# Design review: a minibinder against an archaeal phosphoribosyltransferase domain

The target was an archaeal phosphoribosyltransferase domain-containing protein, possibly a single domain of it. Its site comprised strands that paired with the 92-residue binder's backbone, together with surrounding helices and loops.

Target sequence: MDEARELMKMIKAERYVGNPPKLTSQWIAETVRDFRERLPFASFFRDDPVLVPLPSSSLMQRDSLWVPERISTALVKVGLGKESTPLLVRETPVPKAAWSKSSERPKAKDHIGSMSVQKRIPEPPAQILLVDDIITRGATALGAANKLAEAFPLAQIRAFAAMRTISDPFKFQSLFNPVIGTVQYSPNTEGTVRKP

Starting binder: KKDKKDKKDKKDKKDKKDKKEDLDEMFKRNGQVRLDVAYNLEIYEKEYEKALKDGSSTITANELMSFLLRSIFGEEEFEEMKRNGELEKYYR

The predicted pose of the binder on its target:
Amino acid sequence: MDEARELMKMIKAERYVGNPPKLTSQWIAETVRDFRERLPFASFFRDDPVLVPLPSSSLMQRDSLWVPERISTALVKVGLGKESTPLLVRETPVPKAAWSKSSERPKAKDHIGSMSVQKRIPEPPAQILLVDDIITRGATALGAANKLAEAFPLAQIRAFAAMRTISDPFKFQSLFNPVIGTVQYSPNTEGTVRKP
Amino acid sequence: KKDKKDKKDKKDKKDKKDKKEDLDEMFKRNGQVRLDVAYNLEIYEKEYEKALKDGSSTITANELMSFLLRSIFGEEEFEEMKRNGELEKYYR
Repeated sequence: MDEARELMKMIKAERYVGNPPKLTSQWIAETVRDFRERLPFASFFRDDPVLVPLPSSSLMQRDSLWVPERISTALVKVGLGKESTPLLVRETPVPKAAWSKSSERPKAKDHIGSMSVQKRIPEPPAQILLVDDIITRGATALGAANKLAEAFPLAQIRAFAAMRTISDPFKFQSLFNPVIGTVQYSPNTEGTVRKP
Repeated sequence: KKDKKDKKDKKDKKDKKDKKEDLDEMFKRNGQVRLDVAYNLEIYEKEYEKALKDGSSTITANELMSFLLRSIFGEEEFEEMKRNGELEKYYR
């Protein structure tokens, strides 16, 4: 239990792990590669997707740490994607979900309105895999997917996050628990629902 | 005399309406997309929130590796691999 918290901190800071030491992003990518037989989502990496890191909630400076980009680059290095391409740029900041009360967290439409698509690629991608470090309710990912679907209407869009949050402590099974879930828009609340 | 301002204001409103999509309408058109998401790791939400406030990690890389391997293989297989020396490649 404390180990999940420590790993989360290492992911967020892109720290070294293991011996010989590896960046946490490299460890994440190698774990996907090395344990594919145990992953229900191996097909997400089939057919050479273009990996698109999710942008920060704030406007990024040139040299700031961008962990989703580190993860997407590491995935490409181990053969799990065609390229890592920053197709999404945050144009106006949104409040950080991690520091906001549930009722004040940005919704998917706030993310759609705050991002732009960079169309500097030679061909529209057929497969897009959004990459994030930690997913909570999925508002950022759903907003990003809708923005990319507008720009690339023929692309199949899915997402990978290294870690997800669990709201019910009795449903926490283990630190390593690879699953496929879904994020859907809820019209009644204008929010997102992630299951599992 | 006043028509120029009214015409300009009407044109400006039309141009802004044409350029500014209704985000709710766009989301409905695109937001029926079910987004499939994959993830490897999980953390209880309250531990996630505590970790955001805690800052630095105190666990060693080898301690974390041991916990991850137990989580990946399960306790019985981990202990058998430990006895057989099959885990040492992860700790070099």

All structures and binding outcomes here were computed, not measured. Each variant changed binder residues in the best design so far, and changes were carried forward only where stated.

## 1. Leu41→Phe, Glu42→Gln, Ile43→Arg, Phe67→Trp

Leu41 and Phe67 had touched target Leu175, Glu42 had salt-bridged target Arg164, and Ile43 had lain against target Arg5 and Met8. Predicted affinity fell sharply relative to the starting design. No reliable pose emerged, though arginine may have been repelled by target Arg5.

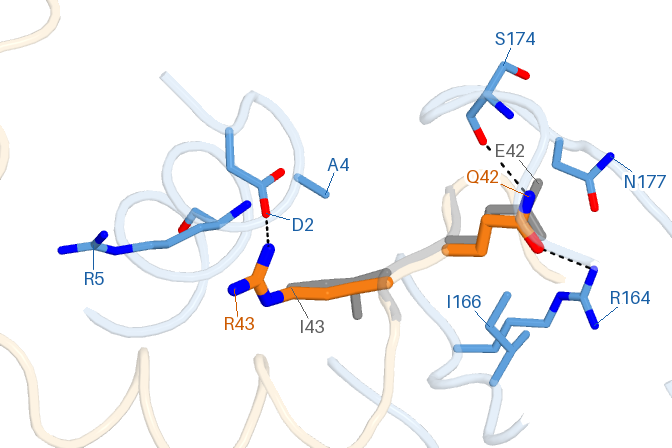
Glu42→Gln and Ile43→Arg, with old side chains gray, new ones orange, and target residues including Arg5 and Arg164 blue. Each close-up shows one of several predicted models, with close polar atoms joined by dashes; only those that persist from model to model count as bonds in the text.

## 2. Tyr39→Thr, Ile43→Phe, Leu52→Phe, Arg92→Gln

Tyr39 had contacted target Ile135, Val179 and Pro196, Ile43 and Leu52 had shared target Met8, and Arg92 had grazed target Asn19. The changes weakened modelled binding. Thr39 hydrogen-bonded to target Arg164 but gave up much of the tyrosine's packing, a plausible cost.

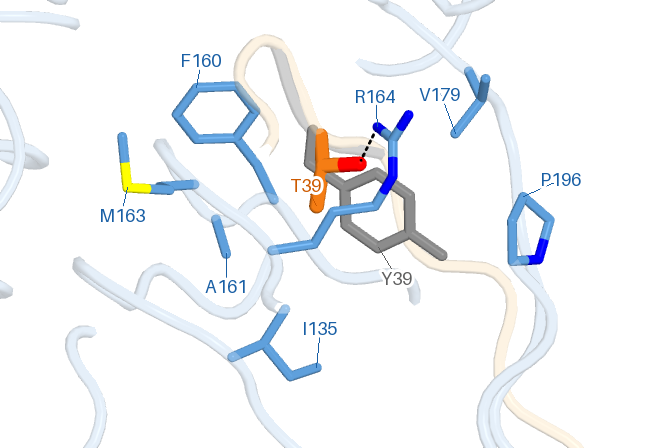
Tyr39→Thr beside target Ile135, Arg164 and Val179.

## 3. Glu21→Tyr, Asn30→Ser, Ala38→Asp, Asn62→Gln

Ala38 had rested against target Phe41 and Phe44, while the others had made little contact. This variant would be expected to bind more weakly. Ser30 hydrogen-bonded to target Asn146, but Asp38 placed a charge among the target's phenylalanines, where shedding water was probably costly.

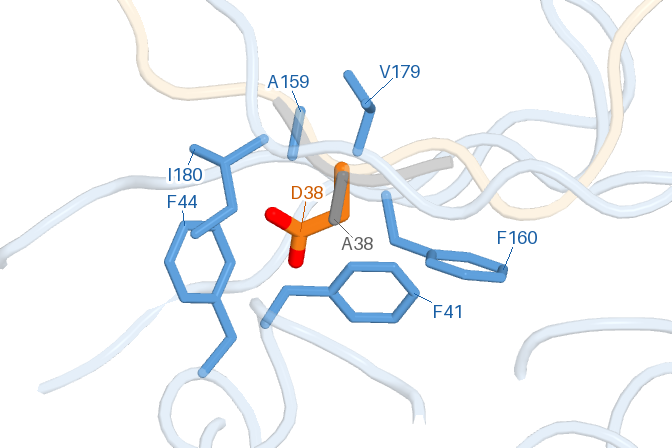
Ala38→Asp among target Phe41, Phe44 and Phe160.

## 4. Phe27→Leu, Asp36→Arg, Leu52→Ala, Thr58→Ser

The original residues had contacted target Ala108, Ala159, Met8 and Glu6, respectively. The variant was predicted to bind worse. Leu27 and Ala52 made less contact, and Arg36 approached target Arg158, suggesting both poorer packing and charge repulsion.

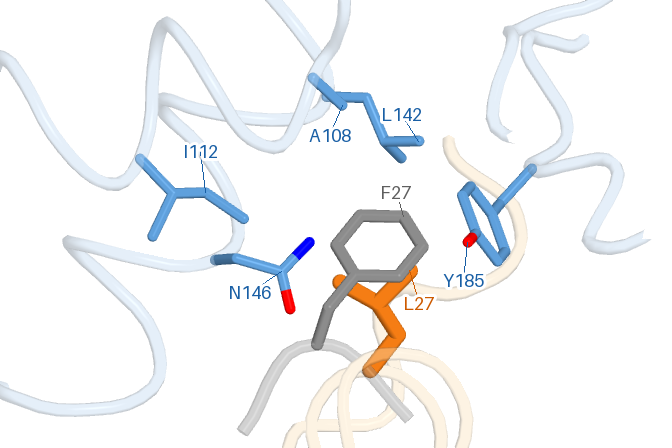
Phe27→Leu near target Ala108, Ile112 and Tyr185.

## 5. Arg34→Lys, Asn40→Asp, Leu41→Phe, Glu42→Gly

Arg34 had touched target Thr182, Asn40 and Leu41 had met target Phe176, and Glu42 had paired with target Arg164. Computed engagement stayed about the same, and the changes were not kept. Binder Phe41 reached target Trp27, perhaps offsetting the salt bridge and packing lost with Gly42.

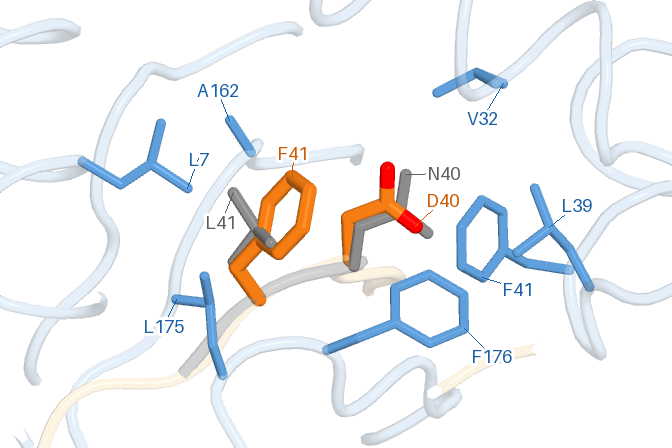
Leu41→Phe and Asn40→Asp near target Leu7, Phe41 and Phe176.

## 6. Ile43→Lys, Glu47→Ala, Leu64→Ala, Ser71→Val

Ile43, Glu47 and Leu64 had engaged the target's first helix, and Ser71 had hydrogen-bonded to target Ser174. Predicted affinity dropped steeply. Without a dependable pose the cause was uncertain, but lysine, like arginine earlier, may have been ill-suited to position 43 beside target Arg5.

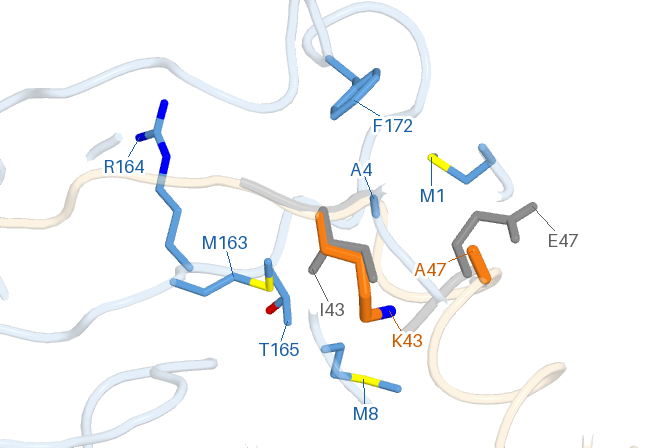
Ile43→Lys and Glu47→Ala near target Met1, Ala4 and Met8.

## 7. Asn40→Phe, Glu42→Met, Glu45→Leu, Arg92→Phe

Asn40, Glu42 and Glu45 had contacted target Phe176, Arg164 and Ile166, respectively, with Arg92 at the fringe. The effect was to weaken predicted binding. Phe40 gained broad packing around target Val32 and Phe160, while Met42 lost the salt bridge. Variant 5 had tolerated that loss, so the contacts left the result unexplained.

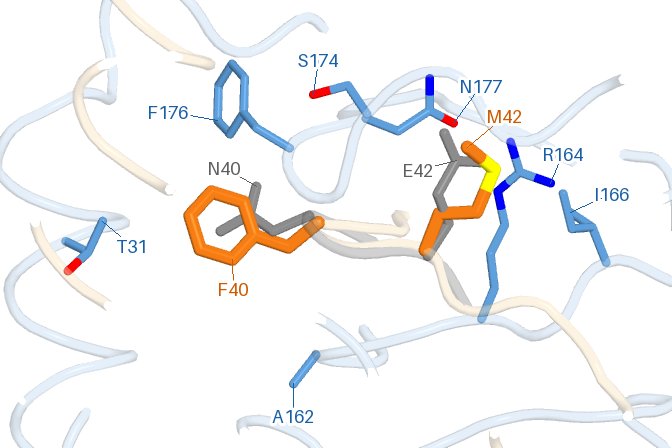
Asn40→Phe and Glu42→Met near target Thr31, Arg164 and Phe176.

## 8. Leu41→Gln, Tyr48→Lys, Phe67→His, Phe73→Tyr

Tyr48 had spanned target Met8, Ala98, Ile134 and Thr165, while Leu41, Phe67 and Phe73 had met target Leu7, Leu175 and Phe35, respectively. Looser binding was expected of this variant. Lys48 retained only target Met8, and Gln41 put a polar group in nonpolar surroundings; either could have hurt.

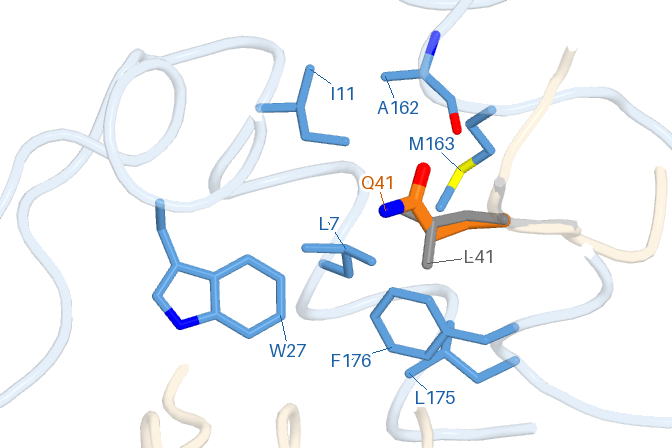
Leu41→Gln among target Leu7, Met163 and Phe176.

## 9. Asp36→Glu, Asn40→Leu, Glu47→Asp, Phe73→Tyr

Asn40, between the binder's strands, had touched target Phe176, while Asp36, Glu47 and Phe73 had contacted target Ala159, Arg5 and Phe35, respectively. The variant was predicted to bind far better and became the best design so far.

Leu40 reached target Val32 and Phe160. Asp47 kept the salt bridge to target Arg5 and added a hydrogen bond to the backbone of target Met1. Replacing an amide with leucine in a hydrophobic pocket probably helped, although no change was tested alone.

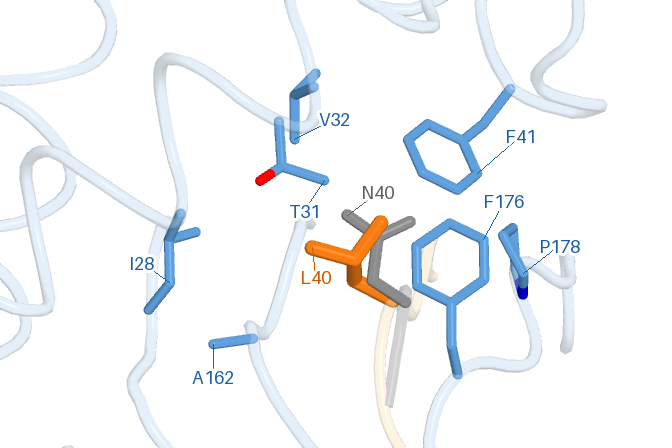
Asn40→Leu among target Val32, Phe41 and Phe176.

## 10. Gln32→Asn, Arg34→Pro, Glu42→Gly, Thr58→Ser

Gln32 had lacked a steady partner, while Arg34, Glu42 and Thr58 had contacted target Thr182, Arg164 and Asp2, respectively. Modelled engagement waned relative to variant 9. Asn32 gained hydrogen bonds, but Gly42 kept only its backbone bond to target Leu175. Proline and glycine both suit strands poorly and may have destabilized the binder's.

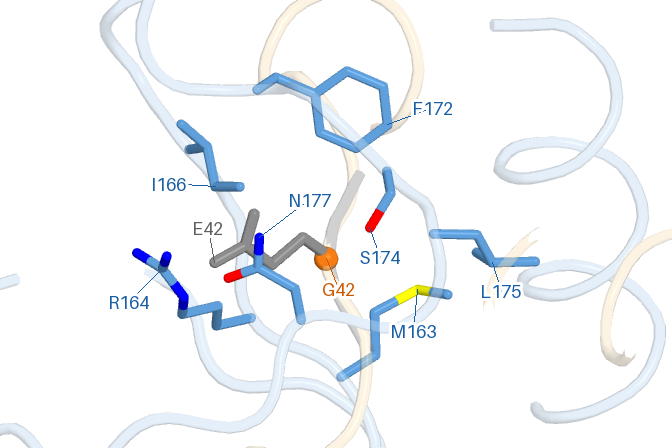
Glu42→Gly beside target Arg164, Ile166 and Phe172.

## 11. Asp47→Glu, Leu52→Ala, Ile59→Met, Tyr73→Phe

Asp47, Leu52 and Ile59 had lined the target's first helix, and Tyr73 had touched target Phe35. Computed affinity decreased greatly. Glu47 sat near the like-charged target Asp2, Met59 lost contact with that residue, and Ala52 only brushed target Met8. Together these suggested a poorer fit to the helix.

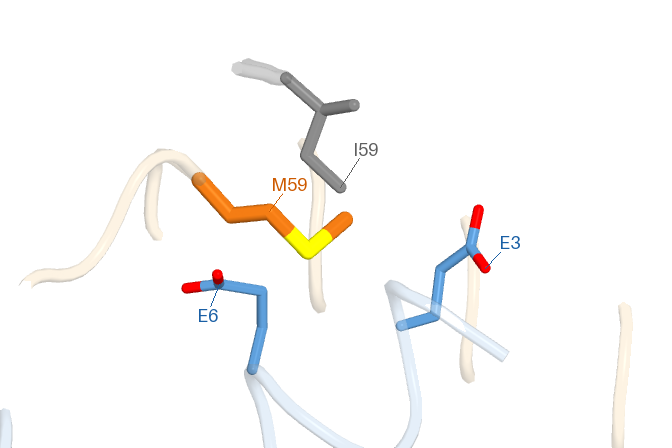
Ile59→Met near target Glu3 and Glu6, with the old binder overlaid on the new pose.

## 12. Glu36→Asn, Leu40→Phe, Glu42→Gly, Asp47→Glu

The outgoing residues had contacted target Ala159, Val32, Arg164 and Met1, respectively. Replacing them weakened predicted binding. Gly42 shed the side-chain contacts, and Glu47 lost the hydrogen bond to target Met1. Phe40 touched more of the pocket than leucine had, but was perhaps too bulky or unable to offset those losses.

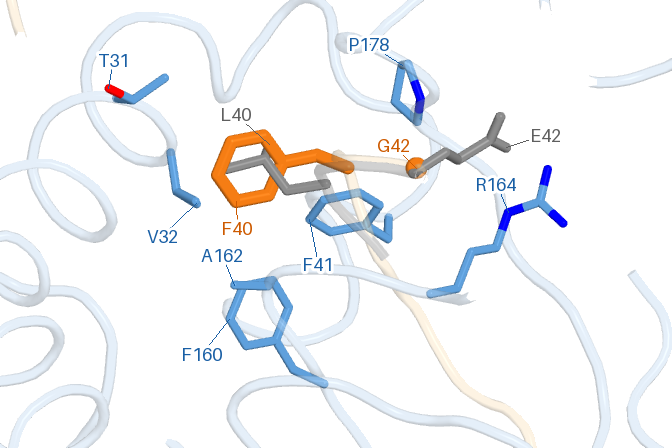
Leu40→Phe and Glu42→Gly near target Val32, Phe160 and Arg164.

## 13. Ala51→Asp, Gly55→Glu, Phe67→Leu, Leu68→Gly

Ala51 had nestled against target Arg5, Met8 and Lys9, Gly55 had grazed target Lys9, and Phe67 and Leu68 had shared target Leu175. This variant would be expected to bind much more weakly. Neither new acid found a steady partner, and Leu67 and Gly68 lost target Leu175. Reduced packing and a helix-destabilizing glycine were plausible causes.

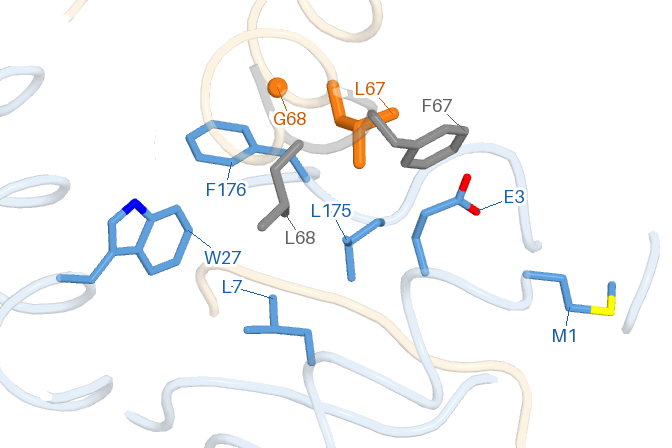
Phe67→Leu and Leu68→Gly near target Leu7, Trp27 and Leu175.

## 14. Leu41→Phe, Glu42→Lys, Ile59→Asn, Ile72→Gly

Leu41 and Ile72 had touched target Phe176, Glu42 had paired with target Arg164, and Ile59 had lain along the target's first helix. The variant was predicted to bind far worse. Binder Phe41 again reached target Trp27, but Asn59 and Gly72 made scant contact. Repulsion between Lys42 and target Arg164 probably added to the cost.

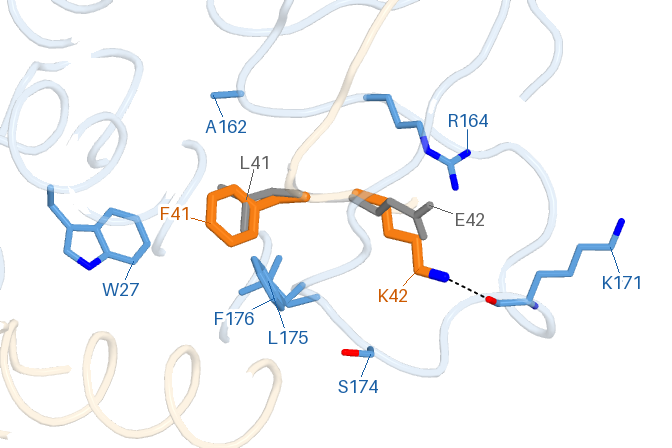
Glu42→Lys and Leu41→Phe near target Trp27, Arg164 and Lys171.

## 15. Val37→Ile, Leu41→Phe, Glu42→Ala, Thr58→Ser

The previous residues had contacted target Ala159, Leu7, Arg164 and Asp2, respectively. Modelled engagement strengthened, and the changes were kept.

Ile37 extended to target Ile135 and Val183, binder Phe41 added target Trp27 and Leu175, and Ser58 preserved the bond to target Asp2. Ala42 lost the salt bridge but, unlike glycine, still touched target Ile166 and Phe172. Fuller hydrophobic packing probably outweighed that loss, though no single change could be credited.

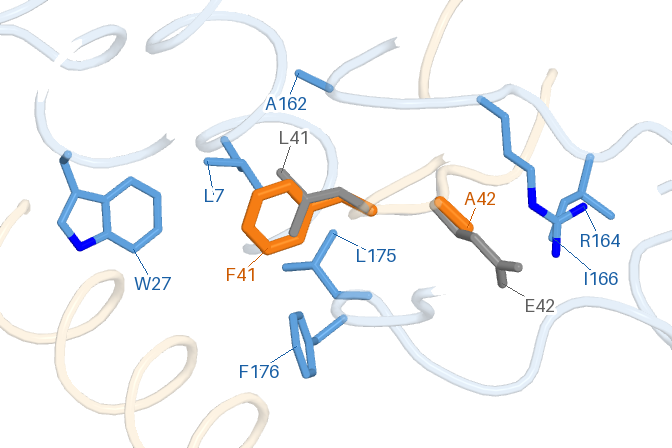
Leu41→Phe and Glu42→Ala near target Trp27, Ile166 and Leu175.

## What this target wants from a binder

Variant 15 was the overall best, predicted to bind far better than the start. It carried Asp36→Glu, Asn40→Leu, Glu47→Asp and Phe73→Tyr from variant 9, plus Val37→Ile, Leu41→Phe, Glu42→Ala and Thr58→Ser.

Final binder: KKDKKDKKDKKDKKDKKDKKEDLDEMFKRNGQVRLEIAYLFAIYEKDYEKALKDGSSSITANELMSFLLRSIYGEEEFEEMKRNGELEKYYR

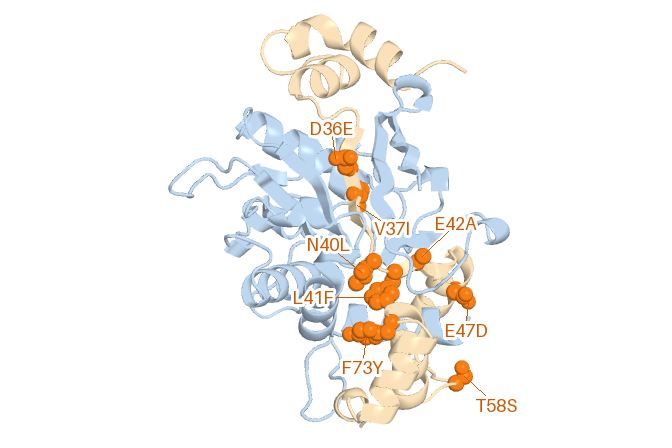
The final complex, with the target pale blue, the binder pale orange, and side chains differing from the start as orange spheres.

The predictions favored an interface built on binder residues 35–43, whose backbone paired with the target on both sides. Because changes came in groups, the side-chain preferences remained inferences: isoleucine at 37, alanine at 38, tyrosine at 39, leucine at 40, phenylalanine or leucine at 41, and isoleucine at 43. Position 42 accepted glutamate or alanine, so its salt bridge appeared dispensable.

Around this core, the predictions favored aspartate at binder position 47, alanine at 51, and substantial hydrophobic or aromatic side chains at 27, 48, 52, 59, 64, 67, 68 and 72. They argued against trimming those larger residues, burying an acid at 38, or putting positive charge at 36, 42 or 43, near target Arg158, Arg164 and Arg5.